Researcher: The target is a SnoaL-like domain-containing protein from Sphingomonadales, possibly just one domain of it, and the binder is a 67-residue minibinder.

Target sequence: MQKLEDRITRLEAESQIRQLVARYCFYIDDRLIDRIPTLFTPDAALRSADGVMNASGVDTIMAQFHGRFDVLGPGHHFMHDVQIDFEGNDQARGRVSGHAELWRRGQMMVTAIRYDDIYRNTADGWKIADRTINFLYYVPVAEYPDILRTLDRNHAYDEPKPADFPEQLPSWTEYEKSRGRA

Starting binder: MPKELMQLAKEVVDQGLSPKAMFDAAHPAALKYLKDKGVKMDKETPKGLTRSMIREYRKEKAEAEAQ

Here is the predicted structure of the unmutated complex.
């Protein structure tokens, strides 16, 4: 029988991680420059699944944000779901789903994403140790009605790139092959 | 902002260059910083970093002079 104190500790850790995930969105969207570094472990990584974005260490992460913020206008991230799996007392894995809207280069962009996260409990609380951004799409809003018809629907960078999910997941490929559609 | 980029921004800004010359002097260092850290970017992010570090130093300089 698990002790009540252990159960409360786990629930408090989940609550802190949910707050961390939410604060990422508000700190980024509101450009709270002095607060953003407090979300991360000093050696944290912030990456994209396709490898285009790859920053290691808080100073590099902040340089990357400064560069991105200068070219982005107003926007907001909408966090929808958080899946948390603990790996002992001081580490957890997360899956976060979300959408965002933002202004970029004179047009409104819409995106749907997943974060694959590693969280670590530190003396200053739970922090992001690794965040990998996966894109379902990132497109001008005018393209939204048709975006799932093509794989090349990630326009976050210089040229269109394939979505990171779901077509490229092993489980998706295996299912489609079993139905004769691969 | 990384300390080495702020130091470079100080050197560039204190020369009194035109806006274009200031950007041209600072931008190669911003590119090198991101490249050396293994950061792969679109073409605009390094330019954004360059403008941000210049803007941040100018703000710090103005605040210090107002004291």
């Amino acid at each position: 029988m698990q002790k009540l104190e252990d159960r409360i500790t786990r629930l408090e850790a989940e609550s802190q991680i949910r707050q961390l995930v939410a604060r990422y969105c508000f700190y980024i969207d509101d450009r709270l420059i002095d607060r953003i570094p407090t979300l991360f472990t000093p050696d944290a990584a912030l990456r994209s699944a396709d490898g285009v974005m790859n920053a290691s260490g808080v100073d590099t992460i902040m340089a990357q944000f400064h560069g991105r913020f200068d070219v982005l206008g107003p926007g907001h991230h909408f966090m929808h779901d958080v899946q948390i799996d603990f790996e002992g007392n001081d580490q957890a894995r997360g899956r976060v789903s979300g959408h965002a809207e933002l202004w970029r280069r004179g047009q409104m962009m819409v995106t749907a994403i997943r974060y694959d996260d590693i969280y670590r409990n530190t003396a200053d609380g739970w922090k992001i140790a690794d965040r990998t951004i996966n894109f379902l799409y990132y497109v001008p809003v005018a393209e939204y009605p048709d975006i799932l018809r093509t794989l090349d629907r990630n326009h976050a960078y210089d040229e269109p790139k394939p979505a990171d999910f779901p077509e490229q997941l092993p489980s998706w490929t295996e299912y489609e092959k079993s139905r004769g559609r691969a | 902002m990384p300390k080495e980029l702020m130091q470079l921004a100080k050197e560039v800004v204190d020369q009194g260059l035109s806006p274009k010359a200031m950007f041209d002097a600072a931008h190669p260092a911003a590119l090198k910083y991101l490249k050396d850290k293994g950061v792969k970017m679109d073409k605009e992010t390094p330019k954004g970093l360059t403008r941000s570090m210049i803007r941040e130093y100018r703000k710090e300089k103005a605040e210090a002079e107002a004291q």

Where is the site?

Modeller: It centres on a helical stretch of the target from D59 to V71, flanked by G51 to N54, R104 and R105, and a loop carrying Y157 and D158. The binder meets it with helix 3, the preceding loop, part of helix 2 and its N-terminus. Every structure, gain and loss here is a computational estimate, not a measurement. Each variant is compared with the reference, the best design so far.

Researcher: Does the E44→W variant show enhanced affinity over the starting reference?

Modeller: No, predicted affinity is diminished. Glutamate and tryptophan at this helix 3 position both lie against target V71 and R105, and binder V39 gains a backbone hydrogen bond with target N54. Removing a negative charge beside an arginine may cost more than that bond returns.

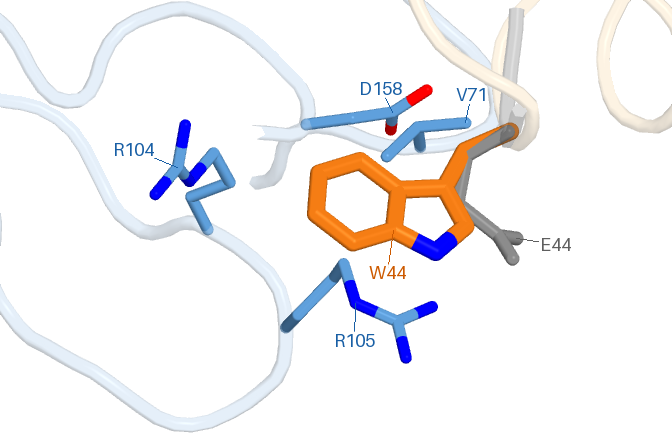
E44→W near target V71, R104, R105 and D158, with the old side chain gray, the new one orange and target residues blue. Here and below, any dashes link polar atoms that lie close in one sampled model; a bond that most other predictions lack is treated as absent in the text.

Researcher: Can you tell me whether L49→R improves affinity?

Modeller: No, computed affinity drops sharply. L49, in helix 3, rests on target A63, whereas the arginine variant has no reliable placement. Alanine's methyl group suits a nonpolar partner and probably offers nothing to compensate for burying a charge.

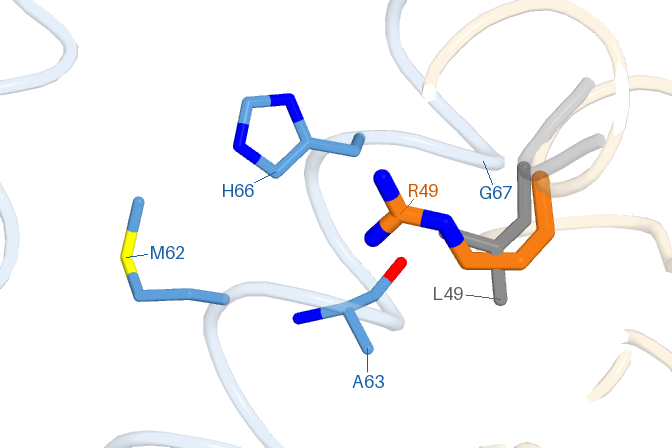
L49→R, laid onto the reference pose, with target M62, A63, H66 and G67.

Researcher: True or false: K43→N/R51→Y binds less tightly than the reference.

Modeller: True, it is predicted to bind far less tightly. In helix 3, K43 touches target D158 and hydrogen-bonds to it through the backbone, while R51 forms a salt bridge with target D70. The variant finds no dependable binding mode. Losing positive charges beside acidic residues is a plausible cause, but neither change is isolated.

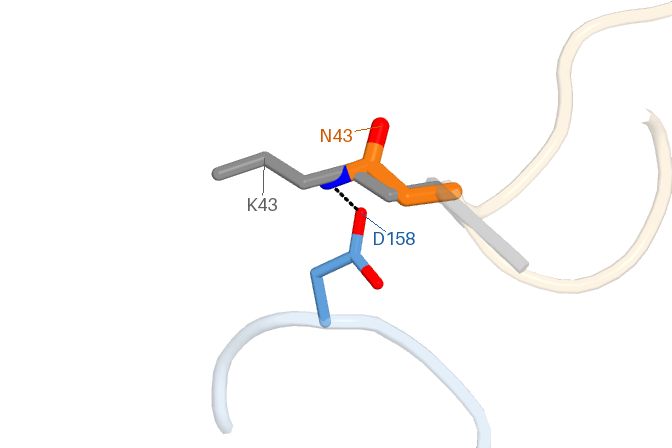
K43→N with target D158.

Researcher: Does M1→F compromise recognition of the target?

Modeller: Yes, modelled recognition is compromised. The binder's first residue contacts target H66 either way. Binder T45 picks up target Q64, but binder P2 and K40 lose target D59 and V52, respectively. The rigid ring may seat the binder differently from flexible methionine.

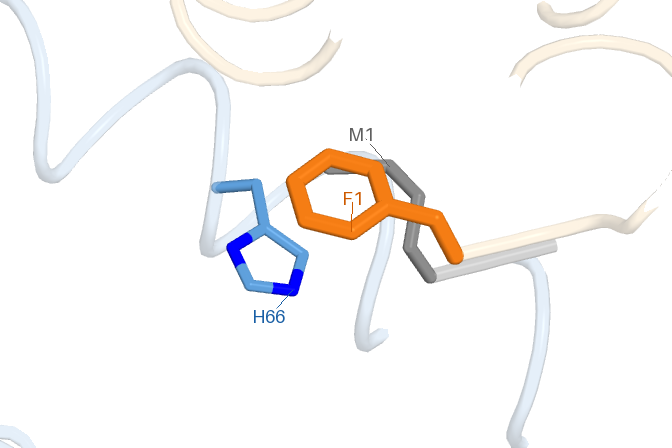
M1→F with target H66.

Researcher: Does K43→R/S52→N show enhanced affinity over the reference?

Modeller: No, predicted affinity is greatly diminished. These helix 3 residues originally hydrogen-bond to target D158 and the backbone of target H66, respectively, and the variant cannot be placed with confidence. Arginine keeps the charge, while asparagine might crowd the target helix, but either could be responsible.

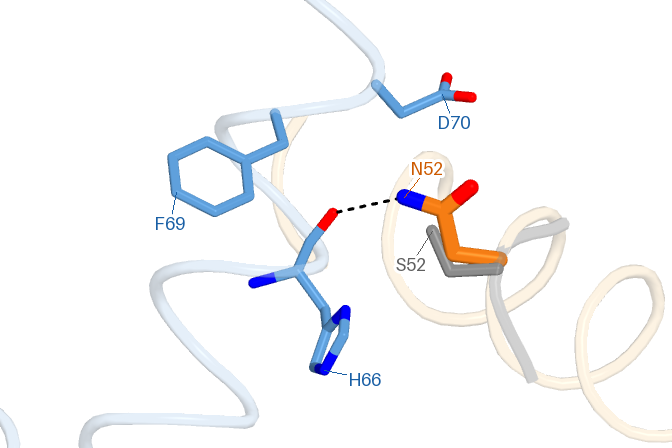
S52→N with target H66, F69 and D70.

Researcher: Does P2→S/S52→A improve affinity?

Modeller: No, expected affinity drops steeply. P2, in the N-terminal loop, sits against target D59 and A63; serine makes no lasting contact. Alanine at 52 gives up the hydrogen bond and only grazes target H66 and D70. Binder Y33 also loses target A63, and binder E44 comes near the like-charged target D158. The two changes' shares cannot be separated.

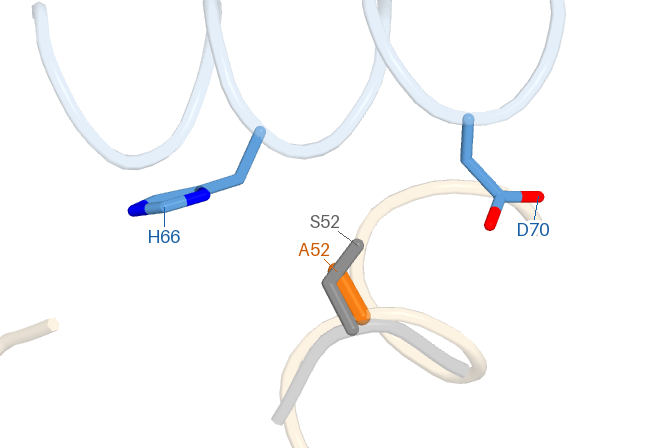
S52→A with target H66 and D70.

Researcher: True or false: V39→L binds less tightly than the reference.

Modeller: True, computed binding is much weaker. Valine in this binder loop touches target A55, and leucine reaches N54 and T60 as well. The added contacts do not explain the loss; perhaps the loop accommodates the larger side chain poorly.

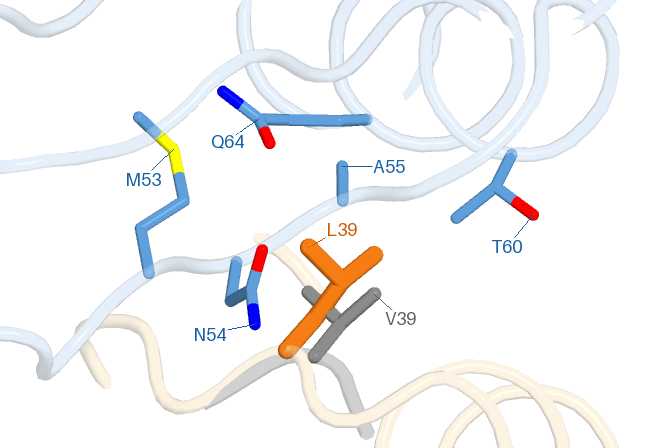
V39→L with target M53, N54, A55, T60 and Q64.

Researcher: Does K37→S compromise recognition?

Modeller: Yes, recognition is predicted to suffer. K37, in helix 2, leans on target T60. Serine keeps that contact and adds a hydrogen bond, but binder P2 loses target D59 and binder E44 loses target R105. Those distant losses may outweigh the local gain.

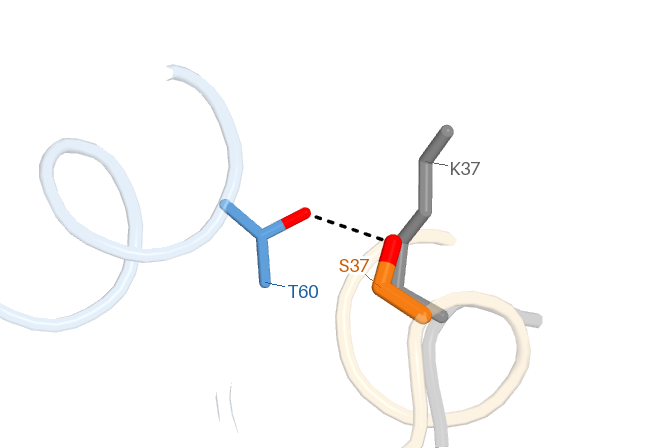
K37→S with target T60.

Researcher: Is affinity enhanced in the V39→L/S52→A variant?

Modeller: No, modelled affinity is greatly diminished. The reference's contact with target A55 and hydrogen bond to target H66 give way to an uncertain placement. Leucine is already unfavourable alone, and alanine at 52 does not rescue it.

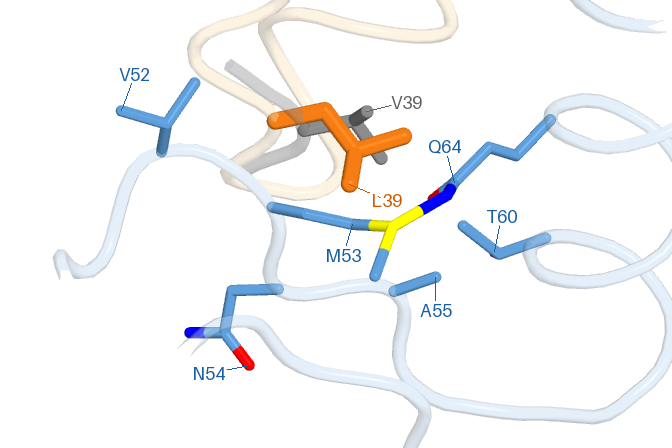
V39→L with target V52, M53, N54, A55, T60 and Q64.

Researcher: Can you tell me whether L49→E improves affinity?

Modeller: No, predicted affinity falls a long way. With glutamate replacing the leucine that covers target A63, no convincing complex emerges. Both charges fare badly here, which suggests that this spot needs nonpolar packing.

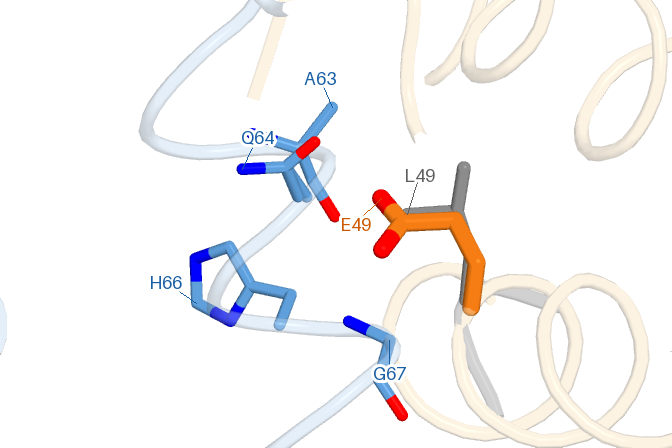
L49→E, laid onto the reference pose, with target A63, Q64, H66 and G67.

Researcher: True or false: Y33→R binds less tightly than the reference.

Modeller: True, it is expected to bind far less tightly. Y33 reaches target A63 from helix 2, and the arginine variant has no well-defined position on the target. This is the alanine that binder L49 also covers, so a charge probably intrudes on the same nonpolar patch.

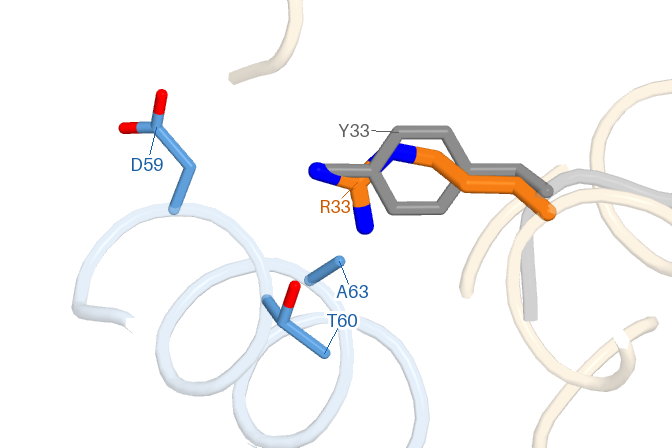
Y33→R, laid onto the reference pose, with target D59, T60 and A63.

Researcher: Does Y33→W/S52→A compromise recognition?

Modeller: No, predicted recognition improves, and this variant becomes the reference. Tryptophan keeps tyrosine's contact with target A63 and extends to T60. Alanine again trades serine's hydrogen bond for a light brush with target H66 and D70. Binder V39 gains target T60, while binder K40 exchanges its contact with target V52 for a backbone-to-backbone hydrogen bond with N54. The broader ring may cover the target helix better, but neither change appears alone, so the gain belongs to the pair.

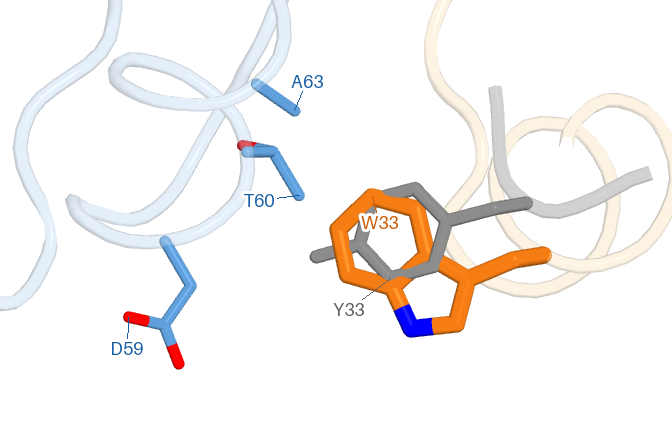
Y33→W with target D59, T60 and A63.

Researcher: Does V39→A show enhanced affinity over this reference?

Modeller: Yes, computed affinity is enhanced, and the change is carried forward. Valine presses against target A55 and T60, whereas alanine only skims N54 and T60. Binder P2 and K37 also stop packing against target A63 and T60, respectively. Contacts alone do not explain the gain, but together with leucine's result it suggests that the loop settles better with a small residue here.

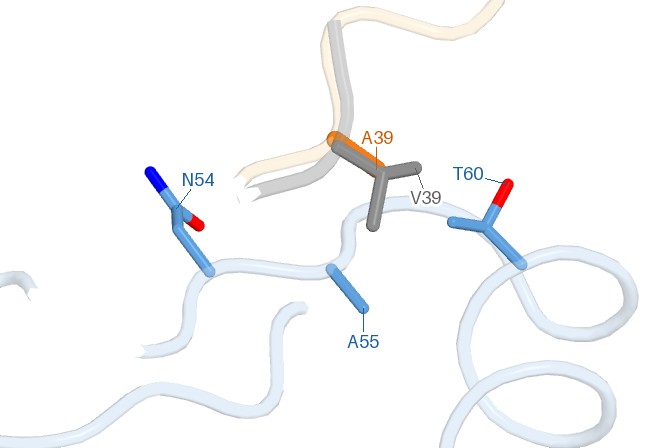
V39→A with target N54, A55 and T60.

Researcher: Does K37→Y/D42→K improve affinity?

Modeller: No, predicted affinity drops heavily. In the reference, K37 hardly reaches target T60, and loop residue D42 lies against target Y157, close to the like-charged D158. Reversing that charge might seem helpful, yet the variant has no trustworthy pose. In the starting design D42 forms salt bridges with target R68 and R104, so lysine could meet repulsion there. The bulk of tyrosine could also be responsible.

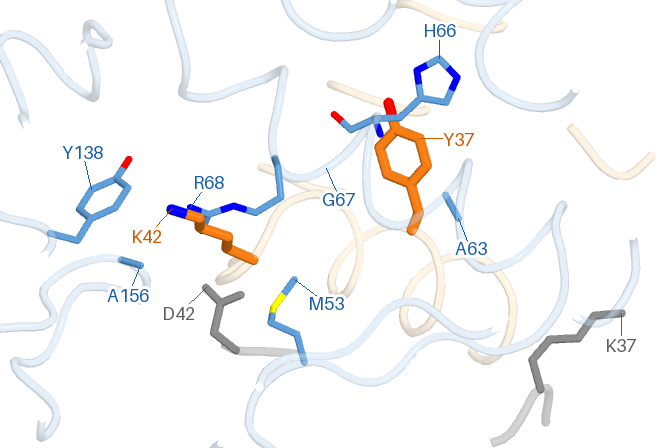
K37→Y/D42→K, laid onto the reference pose, with target M53, A63, H66, G67, R68, Y138 and A156.

Researcher: True or false: K40→L binds less tightly than the reference.

Modeller: True, modelled binding is far weaker. Loop residue K40 pairs its backbone with that of target N54, and the leucine variant cannot be positioned reliably. Leucine could make the same bond, so the contact leaves this unexplained; a branched, nonpolar side chain may favour another loop shape.

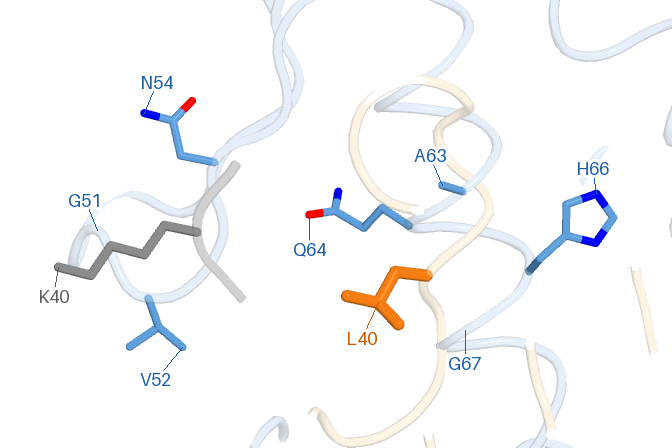
K40→L, laid onto the reference pose, with target G51, V52, N54, A63, Q64, H66 and G67.

Researcher: Does P46→A compromise recognition?

Modeller: No, recognition is predicted to improve, and the change is kept. Neither residue at this helix 3 position makes steady contact with the target. Nearby, binder K40 gains packing against target M53 and N54, binder E44 shifts its packing from target R105 to V71, and binder M41 loses a backbone hydrogen bond with target V52. The effect is presumably indirect: removing proline's constraint may let the helix and loop adjust.

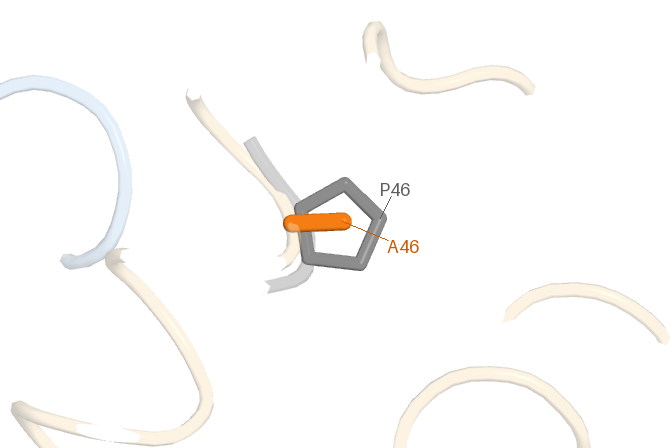
P46→A, with no target residue close enough to be drawn.

Researcher: Which design is best overall?

Modeller: The one carrying Y33→W/V39→A/P46→A/S52→A. It is predicted to be far better than the start, and its interface is modelled with confidence.

Final sequence: MPKELMQLAKEVVDQGLSPKAMFDAAHPAALKWLKDKGAKMDKETAKGLTRAMIREYRKEKAEAEAQ

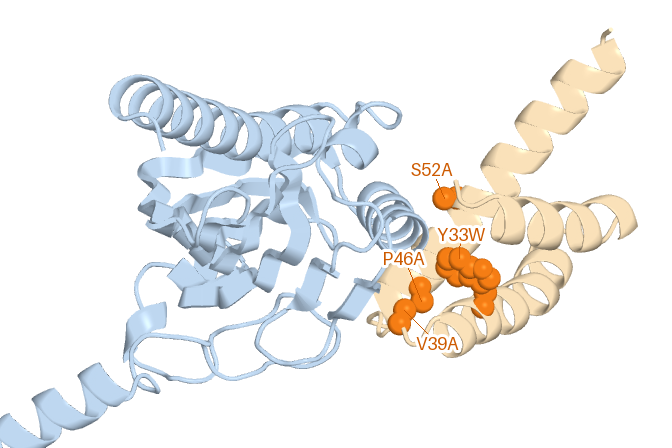
The whole final complex, with the target pale blue, the binder pale orange and side chains that differ from the start as orange spheres.

Researcher: What does this target want from a binder?

Modeller: The predictions favour nonpolar cover over target A63, from leucine at binder position 49 and an aromatic at 33, with tryptophan doing best alongside alanine at 52. Around that patch, binder M1 meets target H66, P2 meets D59, M41 meets Q64, and T45 meets G67 and R68, though no variant probes 41 or 45.

At the edges they favour complementary charges: binder E44 pairs with target R104 and R105, binder R51 and R55 pair with target D70, and binder K43 lies against target D158. They also favour a small residue at 39, lysine at 40 with its backbone bonded to target N54, and alanine over proline at 46.

They weigh against arginine at 33, either charge at 49, leucine at 39 or 40, tryptophan at 44, phenylalanine at 1 and serine at 37. An extra contact or hydrogen bond does not by itself mean tighter predicted binding here.